# A minibinder on the strands of an F420-dependent oxidoreductase

A phenylalanine stands out from the β-strands of this site, an aromatic ring among valine, leucine and methionine side chains, with polar and charged residues around them. The target is a bacterial F420-dependent PPOX class oxidoreductase of the TIGR03618 family, and the binder is a 70-residue miniprotein. Every structure and binding outcome here is a computer prediction, with nothing measured.

Target sequence: MEIVEAEEFLKHNHQGVLVARKRDGSLQMTLVSSVIDGQGRVILTARERTYKVKNIRRNPQISLLVFGDRFHGSNYIQIDGRAEIVRHPEAMDIVIDWYRQLNGEHPKWDEYREKVKAEGRIAMRVTIEKVGPQNRR

Starting binder sequence: QEFITKEKVRAALNKLQQAFERYAKENNGDLAEDSLSKKLSPEEFDTILEIFKQGFKLGLFPEDFGDVQQ

Structure prediction before any mutation:
């Protein structure tokens, strides 16, 4: 599977599992909602206090599974890439774009901005390095 | 289904994690794009996937499931 094909899949499929590495080398798996930005990078969000953010700050090499309907013989893709943690104030516009792609326009963006600040929600911006077709025959 | 719960979704995550970790142990800590097909049957994976889809649909997972502190 080519990166361009994965980018198209990611525009339409948002349910996934993020794979990060703990300090001891074992894997951490969490459910995430992903989107893709206008530059072909994957966007995830999380509260900064979470273990996934701590682990990714230490080791930015991640994998992401994103699930979809069976199309072209696969019901998921695997992305391998490098995550950049984006903090406030730069994170706010990225988190809003992530919400908009998943949910559409928020009825009161000012209230959403305050929620994001209160939660300490930041962005993880992933540059895609490898993609895999998960074809099971 | 009697209950699709946080515990069922966590158990599905653990099964997926175990498959990835088995692959990584055999491959010098590396994962490959075919890791799942080598360690899980298609039937096992489809069962796990359905649990995840229900978890997302029912809101049983916050965005940071299992990873969030209050």
């Amino acid at each position: 599977m080519e990166i361009v094909e994965a980018e198209e899949f990611l525009k339409h499929n948002h349910q996934g599992v993020l794979v990060a590495r703990k300090r001891d080398g074992s894997l951490q798996m969490t459910l995430v909602s992903s989107v893709i930005d206008g530059q072909g990078r994957v966007i995830l969000t999380a509260r900064e206090r979470t273990y996934k953010v701590k682990n990714i700050r230490r080791n930015p090499q991640i994998s992401l599974l994103v699930f979809g309907d069976r199309f072209h013989g696969s019901n998921y893709i695997q992305i391998d890439g490098r995550a950049e943690i984006v903090r406030h104030p730069e994170a706010m516009d990225i988190v809003i774009d992530w919400y908009r792609q998943l949910n559409g326009e928020h009825p009161k963006w000012d209230e959403y901005r305050e929620k994001v600040k209160a939660e300490g929600r930041i962005a993880m911006r992933v540059t895609i390095e490898k993609v895999g077709p998960q074809n099971r025959r | 289904q009697e209950f699709i719960t946080k515990e069922k979704v966590r158990a599905a995550l653990n099964k997926l994690q175990q498959a990835f970790e088995r692959y990584a142990k055999e491959n010098n800590g590396d994962l490959a794009e075919d890791s799942l097909s080598k360690k899980l049957s298609p039937e096992e994976f489809d069962t796990i996937l359905e649990i995840f889809k229900q978890g997302f649909k029912l809101g049983l997972f916050p965005e940071d499931f299992g990873d969030v502190q209050q």

Each mutant is made from and compared with the template, meaning the best design so far.

## The two helices and the tail

What does F45D do in the binder's second helix? It is computed to be unfavorable. Binder Phe45 rests against target Phe67 and Tyr76, and with aspartate there the binder cannot be placed reliably. A short, charged side chain is probably a poor partner for these rings.

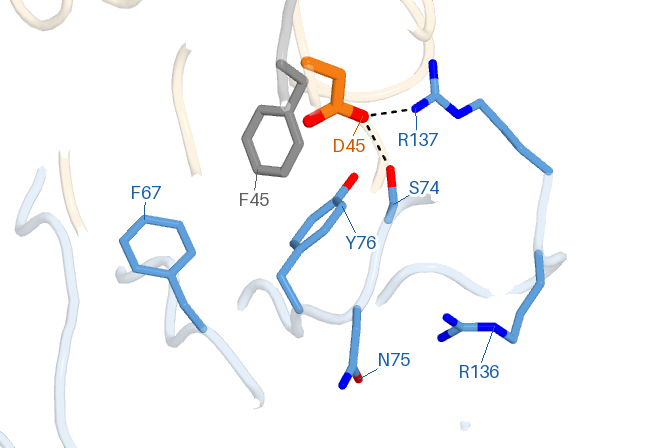
F45D near target Phe67, Asn75 and Tyr76, with the old side chain gray, the new one orange and target residues blue. Dashes in these pictures mark polar contacts in a single prediction; a bond that most other predictions lack is treated as absent in the text.

How does Q17F fare in the first helix? This mutant is predicted to bind worse. Both side chains touch target Leu27 and Met29, but only glutamine hydrogen-bonds to the Leu27 backbone. Losing that bond may explain the result, although contacts also shift elsewhere.

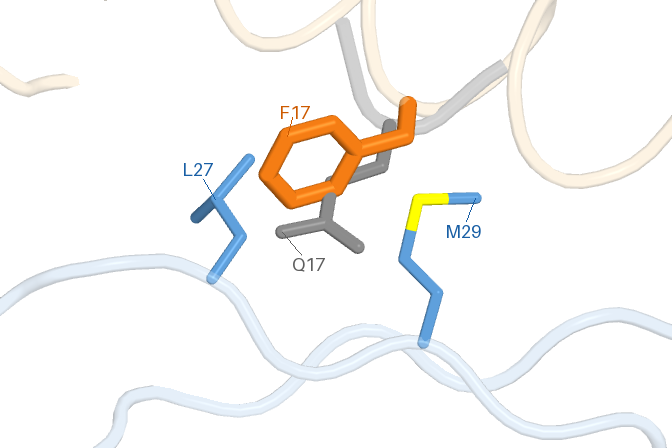
Q17F beside target Leu27 and Met29.

Does Q70E, at the binder's tip, make a difference? It is predicted to be tolerated, with no real change, and is not kept. The glutamine only grazes target Arg49, and the added negative charge finds no lasting partner.

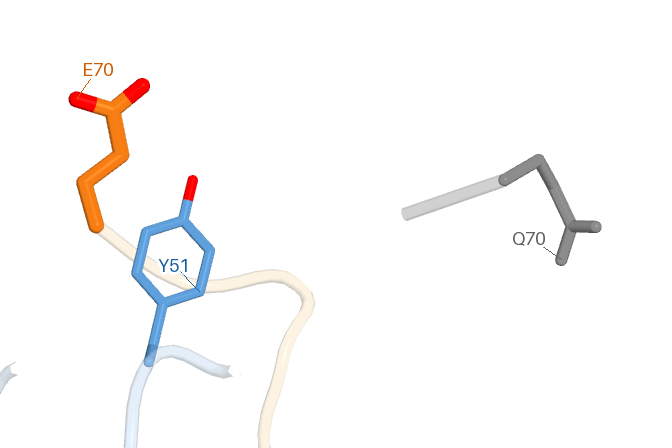
Q70E near target Tyr51, with the old binder laid onto the new pose.

What follows from L31P+F45D? The result is a large predicted loss, with no dependable pose. Binder Leu31, in the loop between the helices, lightly touches target Val19, Arg21, Leu27 and Ser63. The pair fares worse than F45D alone, so proline appears to add harm, perhaps by restricting the loop's backbone.

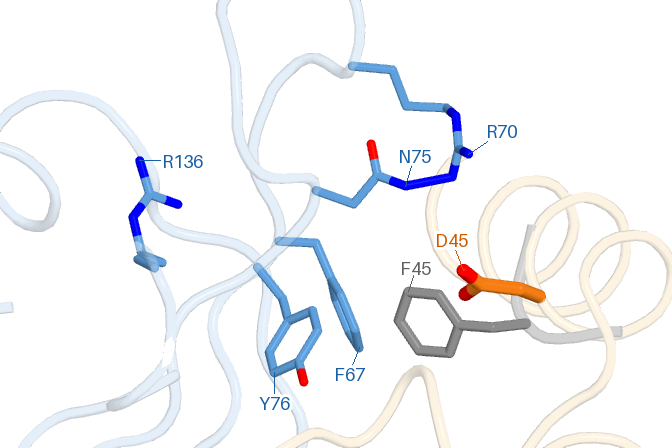
F45D with target Phe67, Arg70, Asn75 and Tyr76.

How does F20R+D46A compare? It is predicted to be very damaging, and its placement is uncertain. In the template, binder Phe20 lies against target Leu27, Met29 and Leu65, while binder Asp46 hydrogen-bonds to target Asn75. Either a charge among nonpolar residues or the removal of that bond could be responsible.

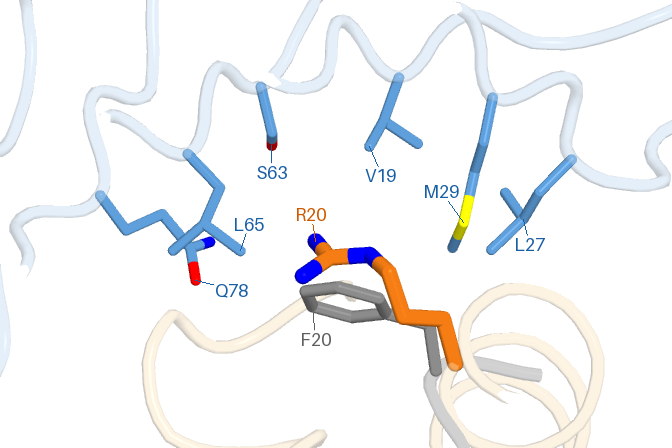
F20R among target Leu27, Met29 and Leu65.

What about L49I in the second helix? Predicted binding is about the same, and the template stays. Leucine reaches target Phe67 and Asn75, whereas isoleucine keeps only Phe67, suggesting that the nonpolar contact suffices here.

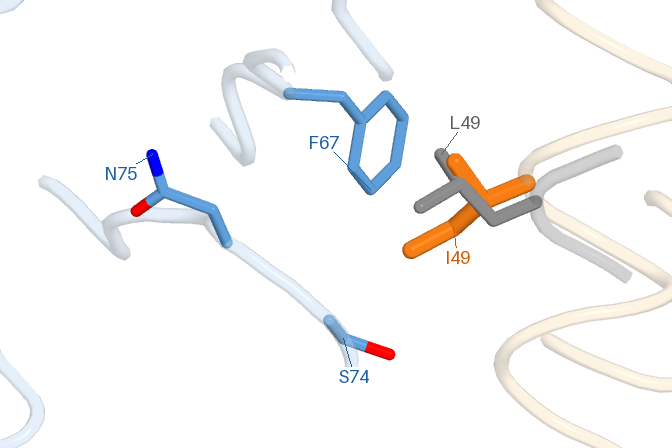
L49I beside target Phe67, Ser74 and Asn75.

What is the effect of F56R+D64E? The pair is computed to be unfavorable and yields no trustworthy complex. Binder Phe56 sits against target Gln15, Leu31 and Val32, while binder Asp64 only brushes target Arg47. Exchanging the ring for a charge seems the likelier cause, but neither replacement is tested alone.

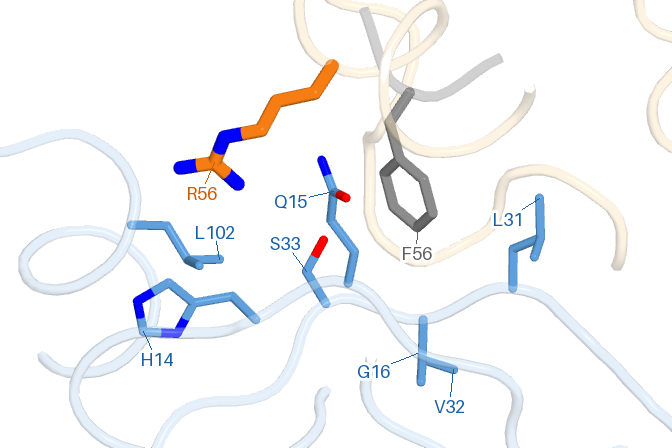
F56R with target Gln15, Leu31 and Val32.

Where does F20W+F56G stand? It is a predicted loss, with the binder's position unresolved. Tryptophan may crowd target Leu27, Met29 and Leu65, while glycine removes the ring covering target Leu31 and Val32 and may loosen the helix. These effects cannot be separated.

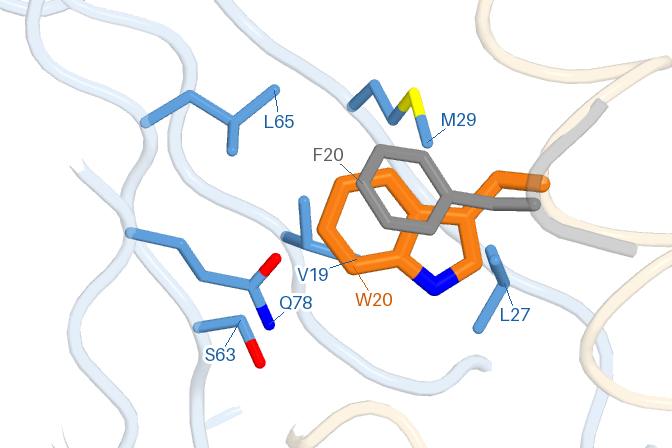
F20W among target Val19, Leu27, Met29 and Leu65.

## The loops and the central nonpolar patch

Does N27Q matter in the loop after the first helix? It is computed to be neutral and is not carried forward. Neither amide holds a contact with the target, and the shifts elsewhere have little net effect.

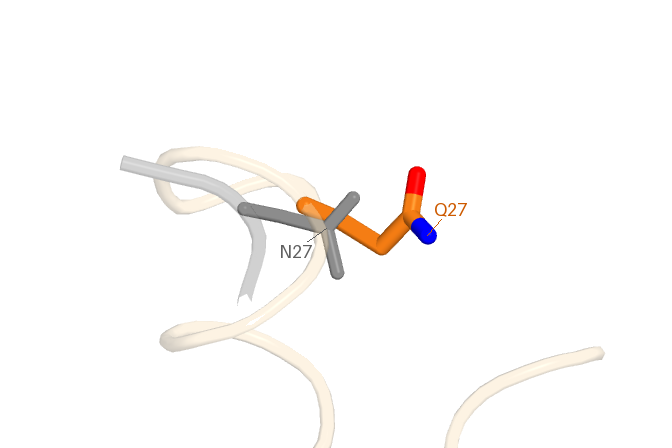
N27Q, with no target residue close enough to be drawn.

What happens with L16I+V68D? This mutant is predicted to bind better and becomes the template. In the first helix, binder Ile16 keeps target Met29 and Leu65 but gives up Val17. In the tail, valine's contact with target Arg47 gives way to aspartate's light touch on target Tyr51. Meanwhile binder Glu33 reaches target Lys130 and Gln134, and the backbone of binder Leu36 hydrogen-bonds to target Gln78. These loop contacts may contribute, as may an acid near a basic patch, but neither replacement can take sole credit.

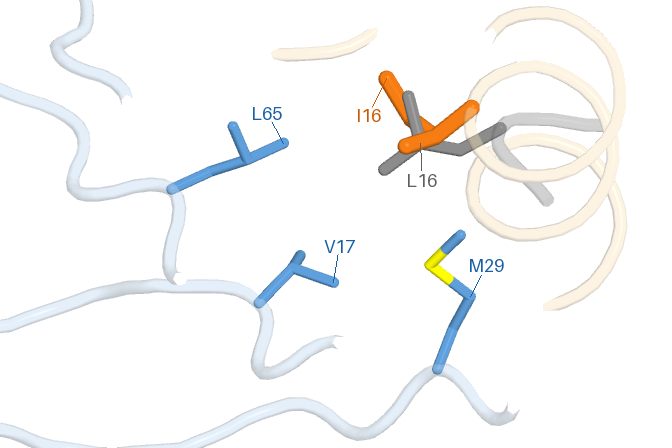
L16I beside target Val17, Met29 and Leu65.

How does the second helix respond to F52M? It is predicted to be tolerated without benefit, so phenylalanine stays. Methionine retains target Leu31 and Phe67 while losing Val17. A flexible nonpolar chain can apparently stand in for this ring.

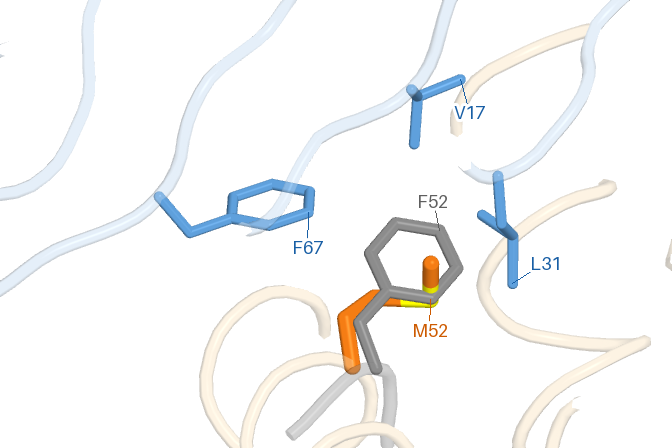
F52M with target Val17, Leu31 and Phe67.

What does F20A do? It is predicted to be advantageous and joins the template. In the preceding design binder Phe20 contacts target Val19, Leu27, Met29, Leu65 and Gln78, whereas alanine merely skims Leu27 and Met29. Binder Ile16 and Leu36 also leave target Leu65. In exchange, binder Glu21 hydrogen-bonds to the backbone of target Leu27, and binder Asp34 hydrogen-bonds to target Tyr76 and meets Pro133. The smaller side chain may let its neighbors settle more favorably, so a residue with many contacts can still be worth replacing.

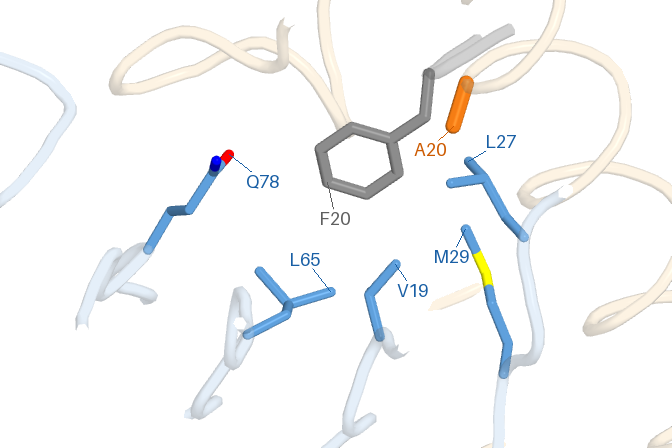
F20A among target Val19, Leu27, Met29, Leu65 and Gln78.

## The second helix and its flanking loops

How does F45G fare? It brings a large predicted loss. In this template binder Phe45 leans on target Leu65 and Tyr76, and glycine holds neither. The hydrogen bonds from binder Glu21 and Asp34 also disappear. Together with F45D, this suggests that the position needs nonpolar bulk.

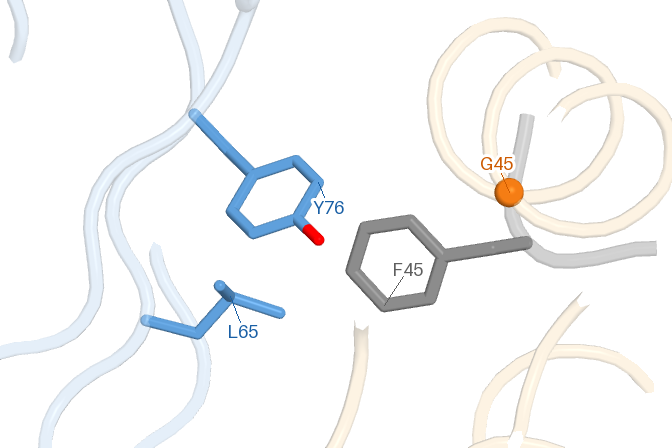
F45G beside target Leu65 and Tyr76.

What comes of adding a hydroxyl with F56Y? The mutant is predicted to bind far worse. Tyrosine keeps target Gln15 and Phe67 but loses Leu31 and Val32, and binder Glu21 and Asp34 again lose their hydrogen bonds. The hydroxyl probably fits poorly against this largely nonpolar surface and displaces the ring.

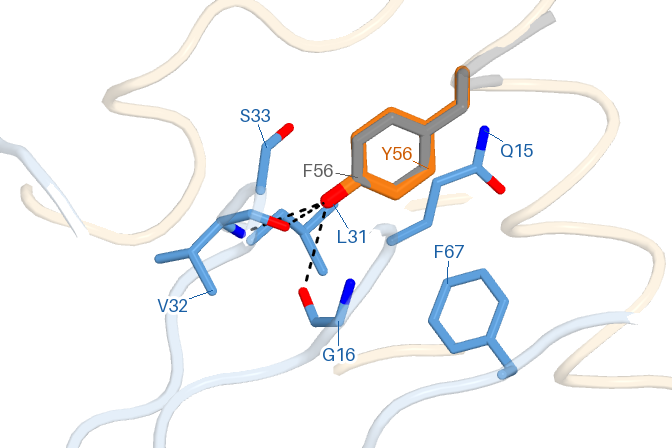
F56Y with target Gln15, Leu31, Val32 and Phe67.

And F56N+G66Y? The pair is computed to be strongly unfavorable, with no convincing arrangement on the target. Small, polar asparagine is unlikely to replace the ring against target Gln15, Leu31, Val32 and Phe67. Tyrosine could also crowd the place where binder Gly66 grazes target Met29 and Thr30.

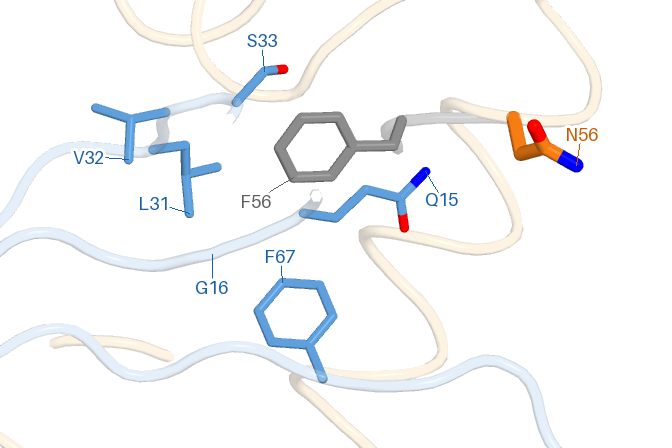
F56N near target Gln15, Leu31, Val32 and Phe67, with the mutant laid onto the earlier design's pose.

What does F61V change in the loop after the second helix? It gives a predicted gain and is carried forward. Both phenylalanine and valine rest on target Leu31, so the contacts do not explain the difference.

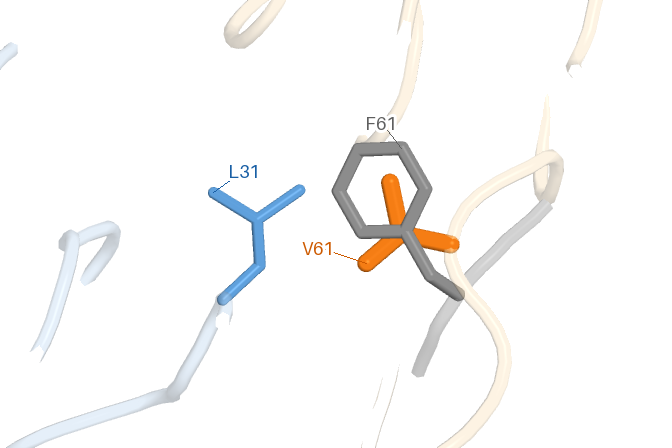
F61V beside target Leu31.

How does L36V+F52E compare? It is predicted to be severely damaging, and no reliable pose emerges. Binder Leu36 contacts target Val19 and Gln78, and binder Phe52 covers target Val17, Leu31 and Phe67. Burying a carboxylate is plausibly costly where methionine is tolerated, though the shorter loop side chain may share the blame.

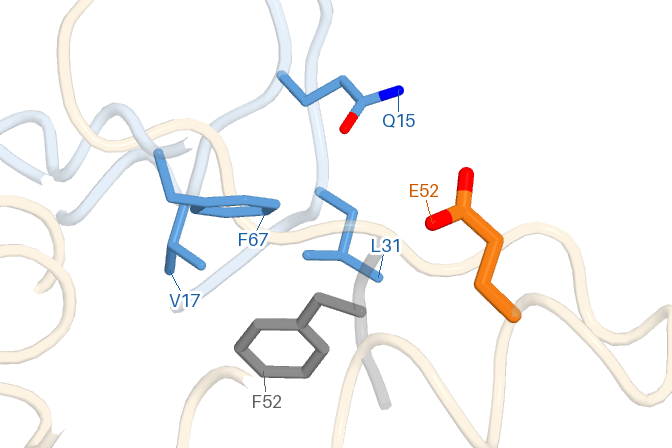
F52E near target Val17, Leu31 and Phe67, with the mutant laid onto the earlier design's pose.

What results from E33L+F56L? Predicted binding is much worse, and the template stands. The backbone of binder Glu33 hydrogen-bonds to target Gln78 and Asp80; leucine keeps only the Gln78 bond and trades target Gln134 for Val19 and Leu65. Binder Leu56 retains target Gln15 and Leu31 but loses the ring's contact with Phe67. Either the rearranged loop or the missing aromatic contact could account for the loss.

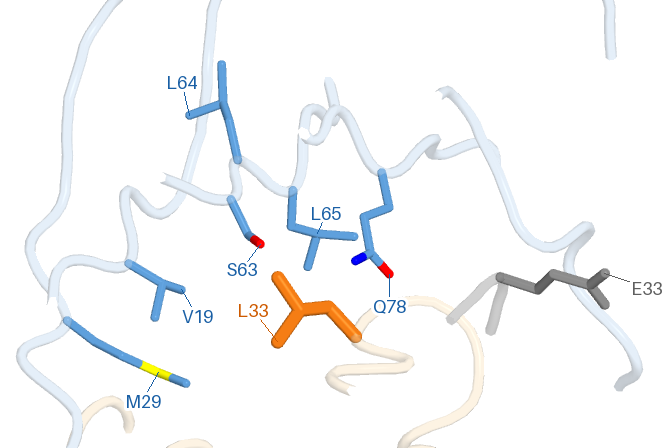
E33L near target Val19, Leu65 and Gln78, with the old binder laid onto the new pose.

## The whole interface

The best design carries L16I+F20A+F61V+V68D and is predicted to bind far better than the starting binder.

Its sequence: QEFITKEKVRAALNKIQQAAERYAKENNGDLAEDSLSKKLSPEEFDTILEIFKQGFKLGLVPEDFGDDQQ

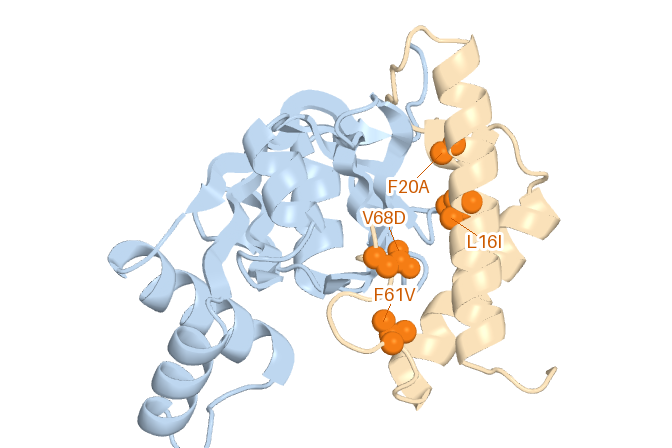
The whole final complex, with the target pale blue, the binder pale orange and side chains that differ from the start as orange spheres.

The predictions favor a nonpolar face on the second helix, laid across target Val17, Leu31, Leu65, Phe67 and Tyr76. Phenylalanine is the best residue tried at binder positions 45 and 56, where single replacements give the clearest evidence. Position 49 accepts leucine or isoleucine, and position 52 phenylalanine or methionine. Smaller nonpolar residues are preferred elsewhere: alanine at 20 and valine at 61. Binder Ile16 and Asp68 are supported only as a pair.

Around this core, the predictions favor polar anchors, notably binder Gln17 bonding to the backbone of target Leu27. In the modelled complex, binder residues 33 to 36 hydrogen-bond to target Tyr76, Gln78 and Asp80, while binder Glu63, Asp64 and Asp67 form salt bridges with the basic group of target Arg121, Arg47 and Lys52, though these contacts are not tested in isolation. The changes to avoid are placing charge on the nonpolar patch, stripping the bulk from binder position 45 and adding even a hydroxyl to binder Phe56.